# Mutating a minibinder against the small subunit of 3-isopropylmalate dehydratase

The target is the small subunit of a bacterial 3-isopropylmalate dehydratase.

Target sequence: MAKCWKFGDNISTDEIIPVQYMVVVDPRELGTHIMENVRPGFAGQFQTGDIIVAGENYGYGSSREHAVWALKGAGTSAVIARSYARIFYRNALNIGLPAIICPEAVDGIEEGDSVEVDLEKGTIHHLTKGVTYSFPLFPSFLREIMENGGLIETLNAMDLKKRID

Starting binder sequence: PSIDELFEELEKFLTDEEKEELESIRESASIEELLEDMLSYAFAAVYEAFYNGNGDDDDDEGQDAYEEAVEIAEKIFEKIPEFRRRQ

Predicted structure:
């Protein structure tokens, strides 16, 4: 089960990963600095599999891929928000980070709550409160990309299947 | 469909800035790299069509745009394996 960490509206790419880390190329190193300026010490509390819950316009600002790489490097299993910046959304999906739109979940989930996300059913089971939220199901090829951990990983898996079959 | 046909269909969903960026990539990148970037931009188009068109509602115009964006993204995705061969 995943622990949720709740933030507000308009969390920028600079807030997700401070601009001073633009020179860092290792996603795991980036992940040790997520949200550092918004919530000092946050990355040290965040565990692999945990979920970011946010409001409107998550990931606005620059187009830097560092923000999504930092979230992936920290072990984020999904982001749940009311809406996303267009560029953040595409960068997240490209690397297999689910960017879920579910206002009801954002309203209902509190800091520290436990949830289970099911991409196949399009549901968020809010274990702490015993409620289930629904979100629009991703098309199957997008679910495949998320399952494999990104576009490149999916293409590589398809190449391997072609050789065996 | 040809890569040129997919490119033209995708551009209908892009901002002017995105079109300029993708056209620059088209001039300099390998075909495989171009297709992968086209798919990345198609994800943005899917988001825009979903968010503005509310892809699960009964609004016919919004649902049509969402379905078109998803279809184009899927066609690009399916095209990529054709060009991943090593020379």
């Amino acid at each position: 089960m995943a622990k949720c960490w709740k933030f507000g509206d308009n969390i920028s790419t600079d807030e997700i990963i401070p601009v001073q880390y633009m020179v860092v190329v290792d996603p795991r190193e980036l992940g040790t600095h997520i949200m550092e300026n918004v919530r000092p010490g946050f990355a040290g509390q965040f565990q692999t599999g945990d979920i970011i819950v946010a409001g409107e316009n998550y990931g606005y600002g620059s187009s830097r891929e560092h923000a999504v790489w930092a979230l992936k490097g920290a072990g984020t299993s999904a982001v749940i928000a009311r809406s996303y910046a267009r560029i953040f959304y595409r960068n997240a999906l490209n690397i297999g980070l689910p960017a879920i739109i579910c206002p009801e979940a954002v309203d209902g989930i509190e800091e520290g709550d436990s949830v289970e996300v099911d991409l196949e059913k399009g549901t968020i089971h809010h274990l702490t409160k015993g409620v289930t939220y629904s979100f629009p199901l991703f098309p199957s090829f997008l679910r495949e990309i998320m399952e494999n951990g990104g576009l490149i990983e999916t293409l590589n898996a398809m190449d391997l299947k072609k050789r065996i079959d | 469909p040809s890569i040129d046909e997919l490119f033209e269909e995708l551009e209908k969903f892009l901002t002017d800035e995105e079109k300029e960026e993708l056209e620059s990539i088209r001039e300099s990148a390998s075909i495989e790299e171009l297709l992968e970037d086209m798919l990345s931009y198609a994800f943005a188009a899917v988001y825009e069509a979903f968010y503005n068109g509310n892809g699960d509602d009964d609004d016919d115009e919004g649902q049509d745009a969402y379905e078109e964006a998803v279809e184009i993204a899927e066609k690009i995705f399916e095209k990529i394996p054709e060009f991943r061969r090593r020379q």

None of these binders has been made or assayed, so every structure and every effect on binding is a computed prediction.

## 1. N54F

Asn54, on the binder's third helix, has no lasting contact with the target. With phenylalanine in its place, predicted binding is essentially unchanged, and the starting design is kept. The ring finds no partner either, and added hydrophobic surface presumably earns nothing unless the target can bury it.

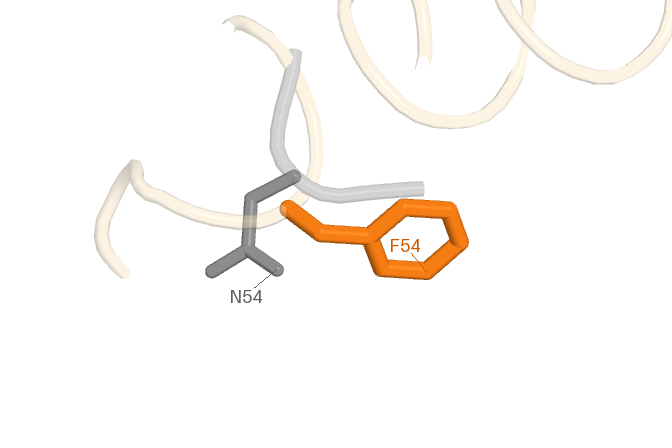
N54F, with the old side chain in gray and the new one in orange; target residues, blue in these close-ups, are too distant to appear here. In every panel, a dashed line is a polar contact in that particular model; some don't hold up in repeat predictions, and the text doesn't count them.

## 2. Y41E

Tyr41, also on the third helix, lies against the target's Arg90. The glutamate mutant comes out behind in the prediction and is dropped. Glu41 forms a salt bridge with Arg90, and the binder's Ser40 gains a hydrogen bond to target Asn94, but binder Glu18 no longer rests against target Arg86. An exposed ion pair may be a poor trade for a broad ring covering the arginine.

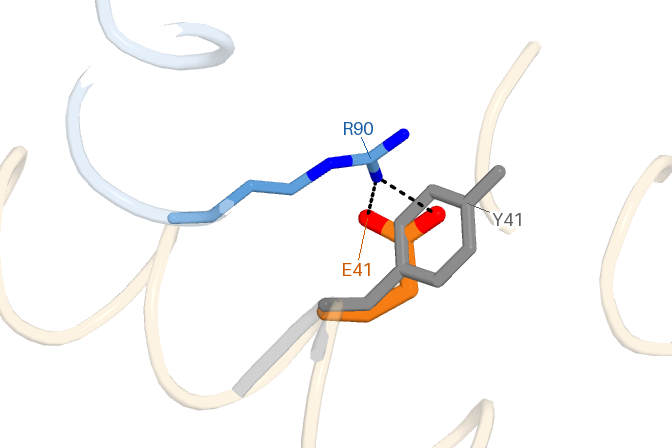
Y41E and the target's Arg90.

## 3. F50N

The binder's Phe50 sits against Ile101, on a target strand, and Pro136, in a target loop. Changing it to asparagine is predicted to be harmless, though no gain, so phenylalanine stays. Asn50 only grazes Ile101 and loses Pro136, which suggests that this hydrophobic patch contributes little.

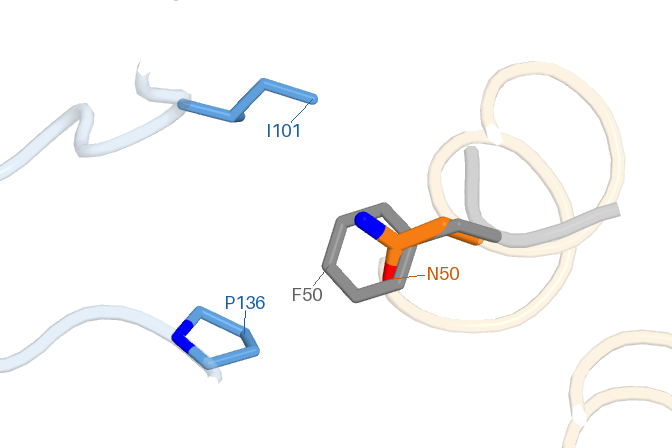
F50N with target residues Ile101 and Pro136.

## 4. K79F

Lys79, on the binder's fourth helix, makes no steady contact with the target. Phenylalanine leaves predicted binding about where it was and is not adopted. The new ring is also unengaged. Elsewhere, binder Phe43 picks up target Ile145, binder Arg85 approaches the like-charged target Lys162, and binder Arg84 loses its hydrogen bond to target Asn156, with no apparent net effect.

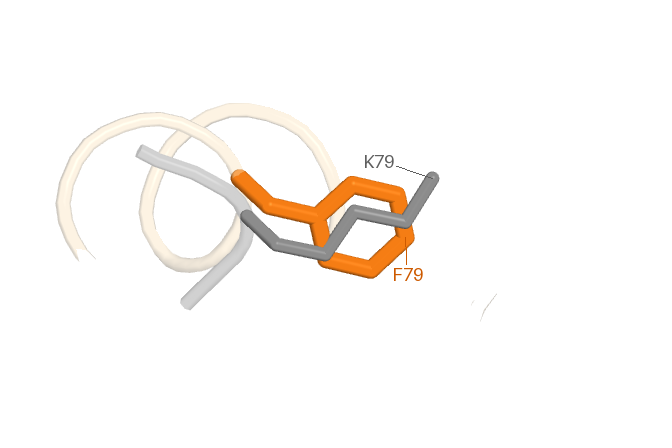
K79F, with no target residue near enough to draw.

## 5. D56N

Asp56 lies in a binder loop, clear of the target. The asparagine mutant draws level in the prediction, and the starting design remains the best so far. Asn56 is equally uninvolved, so this charge seems to matter little to the interface.

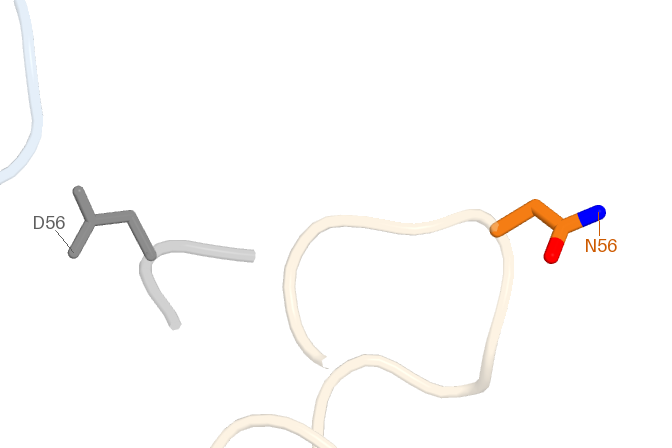
D56N, with the old binder superimposed on the new pose and no target residue in range.

## 6. R84N

Arg84, in the loop near the binder's C-terminus, leans on the target's Leu155, hydrogen-bonds to Asn156 and forms a salt bridge with Asp159. Predicted binding is weaker with asparagine, and arginine is retained. Asn84 manages only a hydrogen bond to Asp159. The short, neutral side chain probably lacks both the reach and the charge to engage this target helix as arginine does.

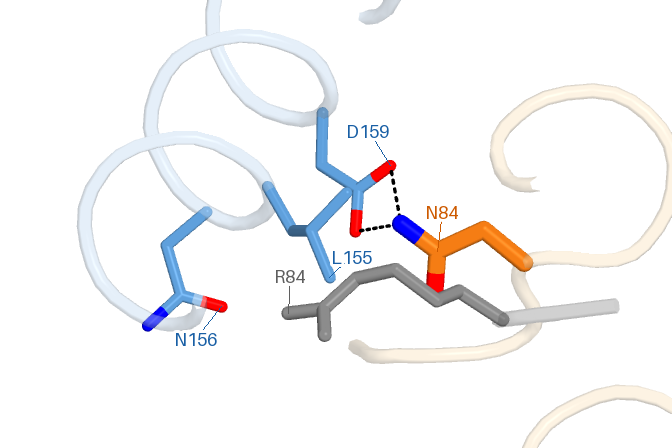
R84N beside the target's Leu155, Asn156 and Asp159.

## 7. A73L

Ala73, on the binder's fourth helix, touches the ring of target Phe141. Leucine here is predicted to be very harmful and is discarded. The mutant cannot be placed on the target with any confidence, so its contacts are unknown. A plausible reading is that the methyl group already fills the space, and a larger side chain holds the helices apart.

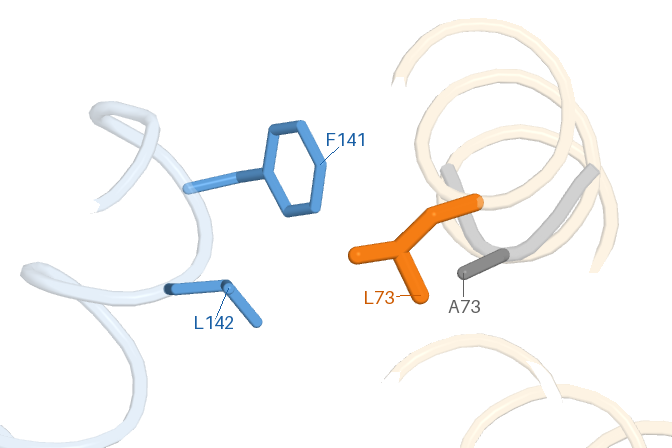
A73L with target residues Phe141 and Leu142.

## 8. A44P

The binder's Ala44 nestles against Arg86 and Arg90 of a target helix. With proline, the modelled interface deteriorates severely, and alanine stays. No reliable bound arrangement emerges. Proline lacks the backbone NH that a helix needs for hydrogen bonding, and its ring may both distort the third helix and crowd a close contact.

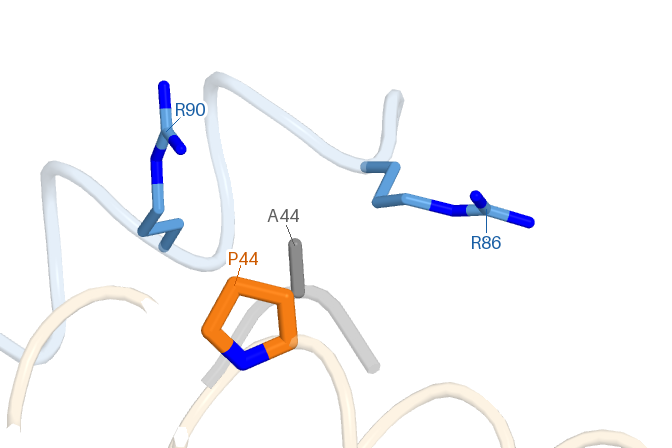
A44P and the target's Arg86 and Arg90.

## 9. F43K

Phe43, on the binder's third helix, contacts the target's Arg90, Leu93, Asn94 and Leu142. The lysine mutant falls far behind in the prediction and is set aside. How it would sit on the target is uncertain. The likely difficulty is a positive charge placed among leucines and next to an arginine, where a nonpolar side chain fits the chemistry better.

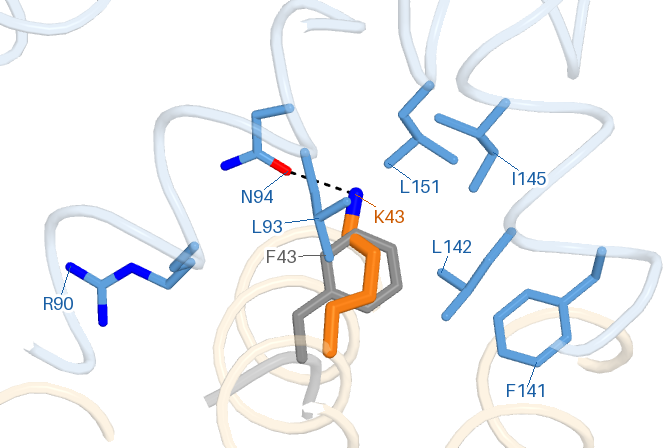
F43K among target residues Arg90, Leu93, Asn94, Phe141, Leu142, Ile145 and Leu151.

## 10. Y51V

The binder's Tyr51 rests against Ser83 in a target loop. Predicted binding is stronger with valine, and this mutant becomes the best design so far. Val51 gives up Ser83 and merely brushes target Ile101, so the contacts do not explain the gain. Perhaps the bulky tyrosine is awkward to accommodate beside this loop.

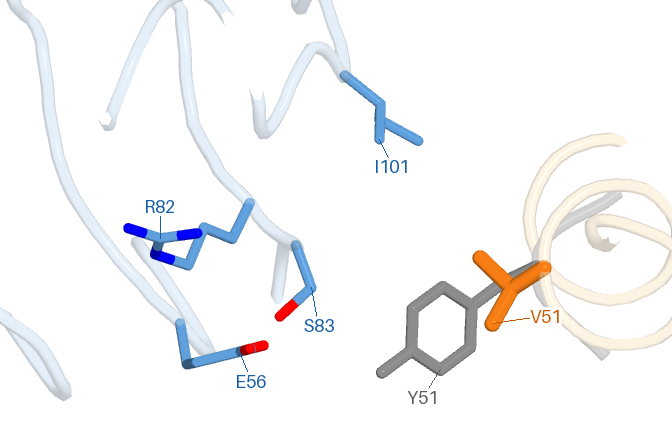
Y51V near the target's Glu56, Arg82, Ser83 and Ile101.

## 11. A44L

In the design carrying Y51V, Ala44, which sits against target Arg86 and Arg90, is changed to leucine. Predicted binding is much weaker, and the mutation is not kept.

Leu44 touches both arginines and also target Ile87, while binder Ser40 gains contact with Arg90 and a hydrogen bond to target Asn94. However, the backbone of binder Phe13 loses its hydrogen bond to Arg86, binder Glu18 stops lying against that arginine, and binder Tyr41 parts from Arg90. The extra bulk seems to disturb the arginines' other partners. Together with the proline result, this points to a site that needs a small, helix-friendly residue.

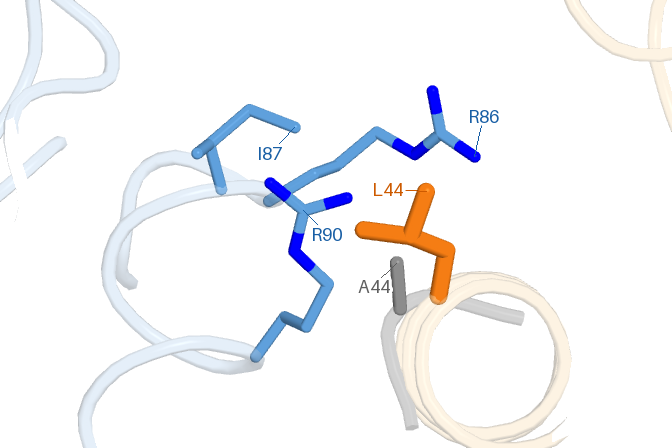
A44L with target residues Arg86, Ile87 and Arg90.

## 12. E18Y

Glu18, on the binder's second helix, lies along target Arg86 and forms a salt bridge with it. The modelled interface deteriorates sharply with tyrosine, so glutamate remains. Tyr18 only skims the target's Arg86, Ile87 and Arg90. Binder Ser40 gains a hydrogen bond to target Asn94, but the backbone bond from binder Phe13 to Arg86 disappears, as does the contact between binder Phe77 and target Met158. The negative charge probably helps hold Arg86 in place, which a neutral ring does poorly.

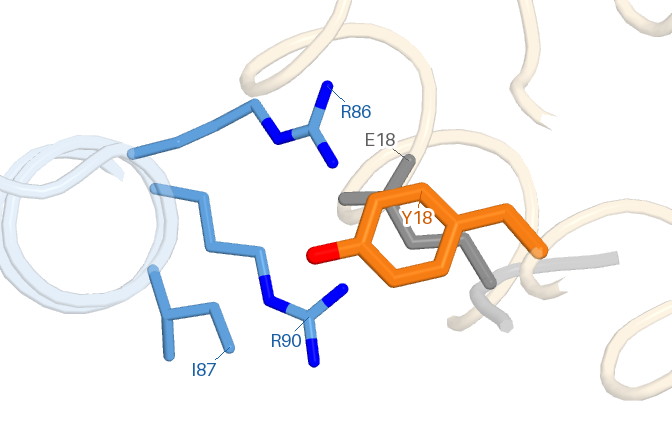
E18Y beside the target's Arg86, Ile87 and Arg90.

## 13. F43I

Binder Phe43, whose ring meets target Arg90, Leu93, Asn94 and Leu142, now becomes isoleucine. This is predicted to be helpful, making Y51V/F43I the best design so far. Ile43 keeps Arg90, Leu93 and Leu142, and exchanges the polar Asn94 for the target's Tyr89. Unlike lysine, it preserves the nonpolar character of the position, and its compact, branched shape may fit more snugly than a flat ring.

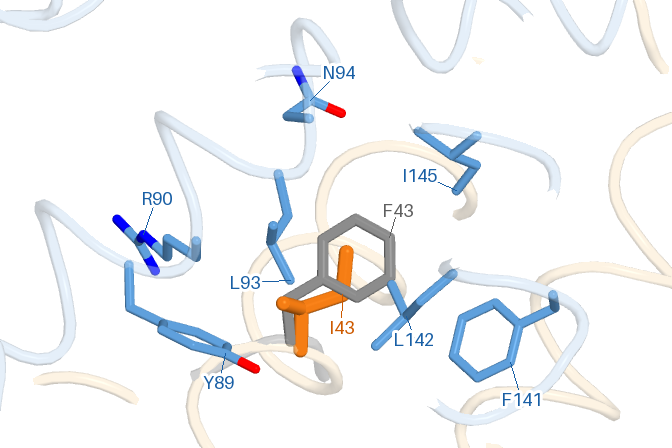
F43I among target residues Tyr89, Arg90, Leu93, Asn94, Phe141, Leu142 and Ile145.

## 14. E48K

Glu48, on the binder's third helix, also forms a salt bridge with target Arg86. Lysine comes out behind Y51V/F43I in the prediction and is not carried forward. Lys48 lies against Arg86, but their charges are now alike, and replacing attraction with repulsion is the probable cost.

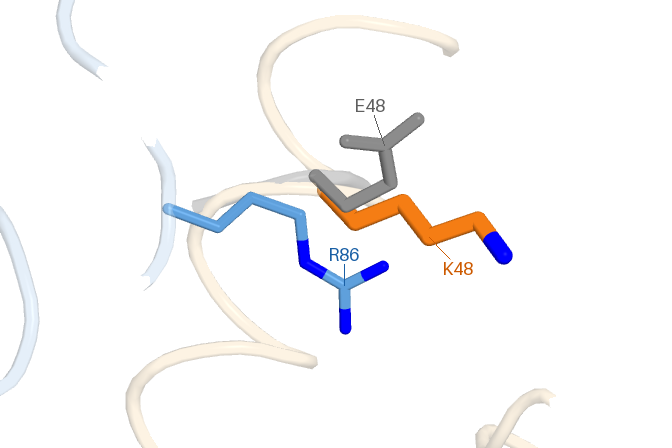
E48K and the target's Arg86.

## 15. D64E

Asp64, on the binder's fourth helix, has no stable partner on the target. Glutamate makes no appreciable difference to predicted binding, so aspartate stays. The longer side chain keeps the same charge and still does not engage the target.

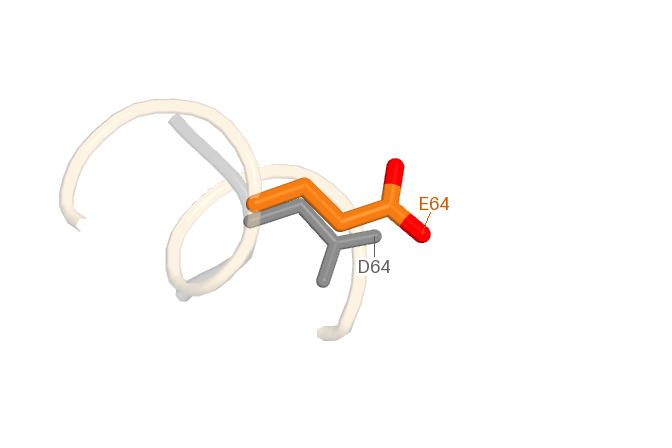
D64E, with no target residue close enough to show.

## The final design

The best design overall is Y51V/F43I. It comes out far ahead of the starting binder in the prediction, and its interface is modelled with confidence.

Final binder sequence: PSIDELFEELEKFLTDEEKEELESIRESASIEELLEDMLSYAIAAVYEAFVNGNGDDDDDEGQDAYEEAVEIAEKIFEKIPEFRRRQ

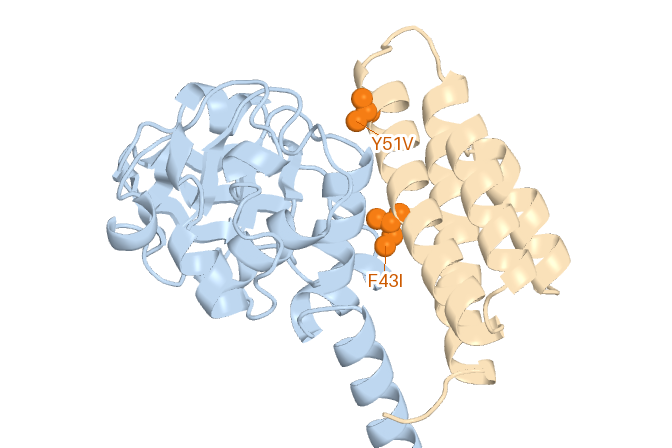
The final complex, with the target in pale blue, the binder in pale orange and the side chains changed from the start as orange spheres.

## What this target wants from a binder

Around the target helix bearing Arg86 and Arg90, the predictions favor acidic side chains at binder positions 18 and 48 to pair with Arg86, tyrosine over glutamate at 41 to cover Arg90, and a small alanine at 44. Position 43 needs a nonpolar side chain for the target's Tyr89, Leu93 and Leu142, with isoleucine preferred to phenylalanine. At the edge of this patch, valine is favored over tyrosine at 51.

On the target's C-terminal helices, the predictions favor alanine at binder position 73 against Phe141, and arginine at 84 to reach Leu155, Asn156 and Asp159. Binder Phe77 spans a largely hydrophobic surface from target Phe141 to Met158, and binder Tyr47 hydrogen-bonds to the backbone of target Tyr84. Both look central in the model, but neither was mutated.

The predictions argue against bulk at binder positions 44 and 73, proline at 44, positive charge at 43 or 48, and loss of the charges at 18 and 84. The substitutions tried at 50, 54, 56, 64 and 79 leave predicted binding much the same.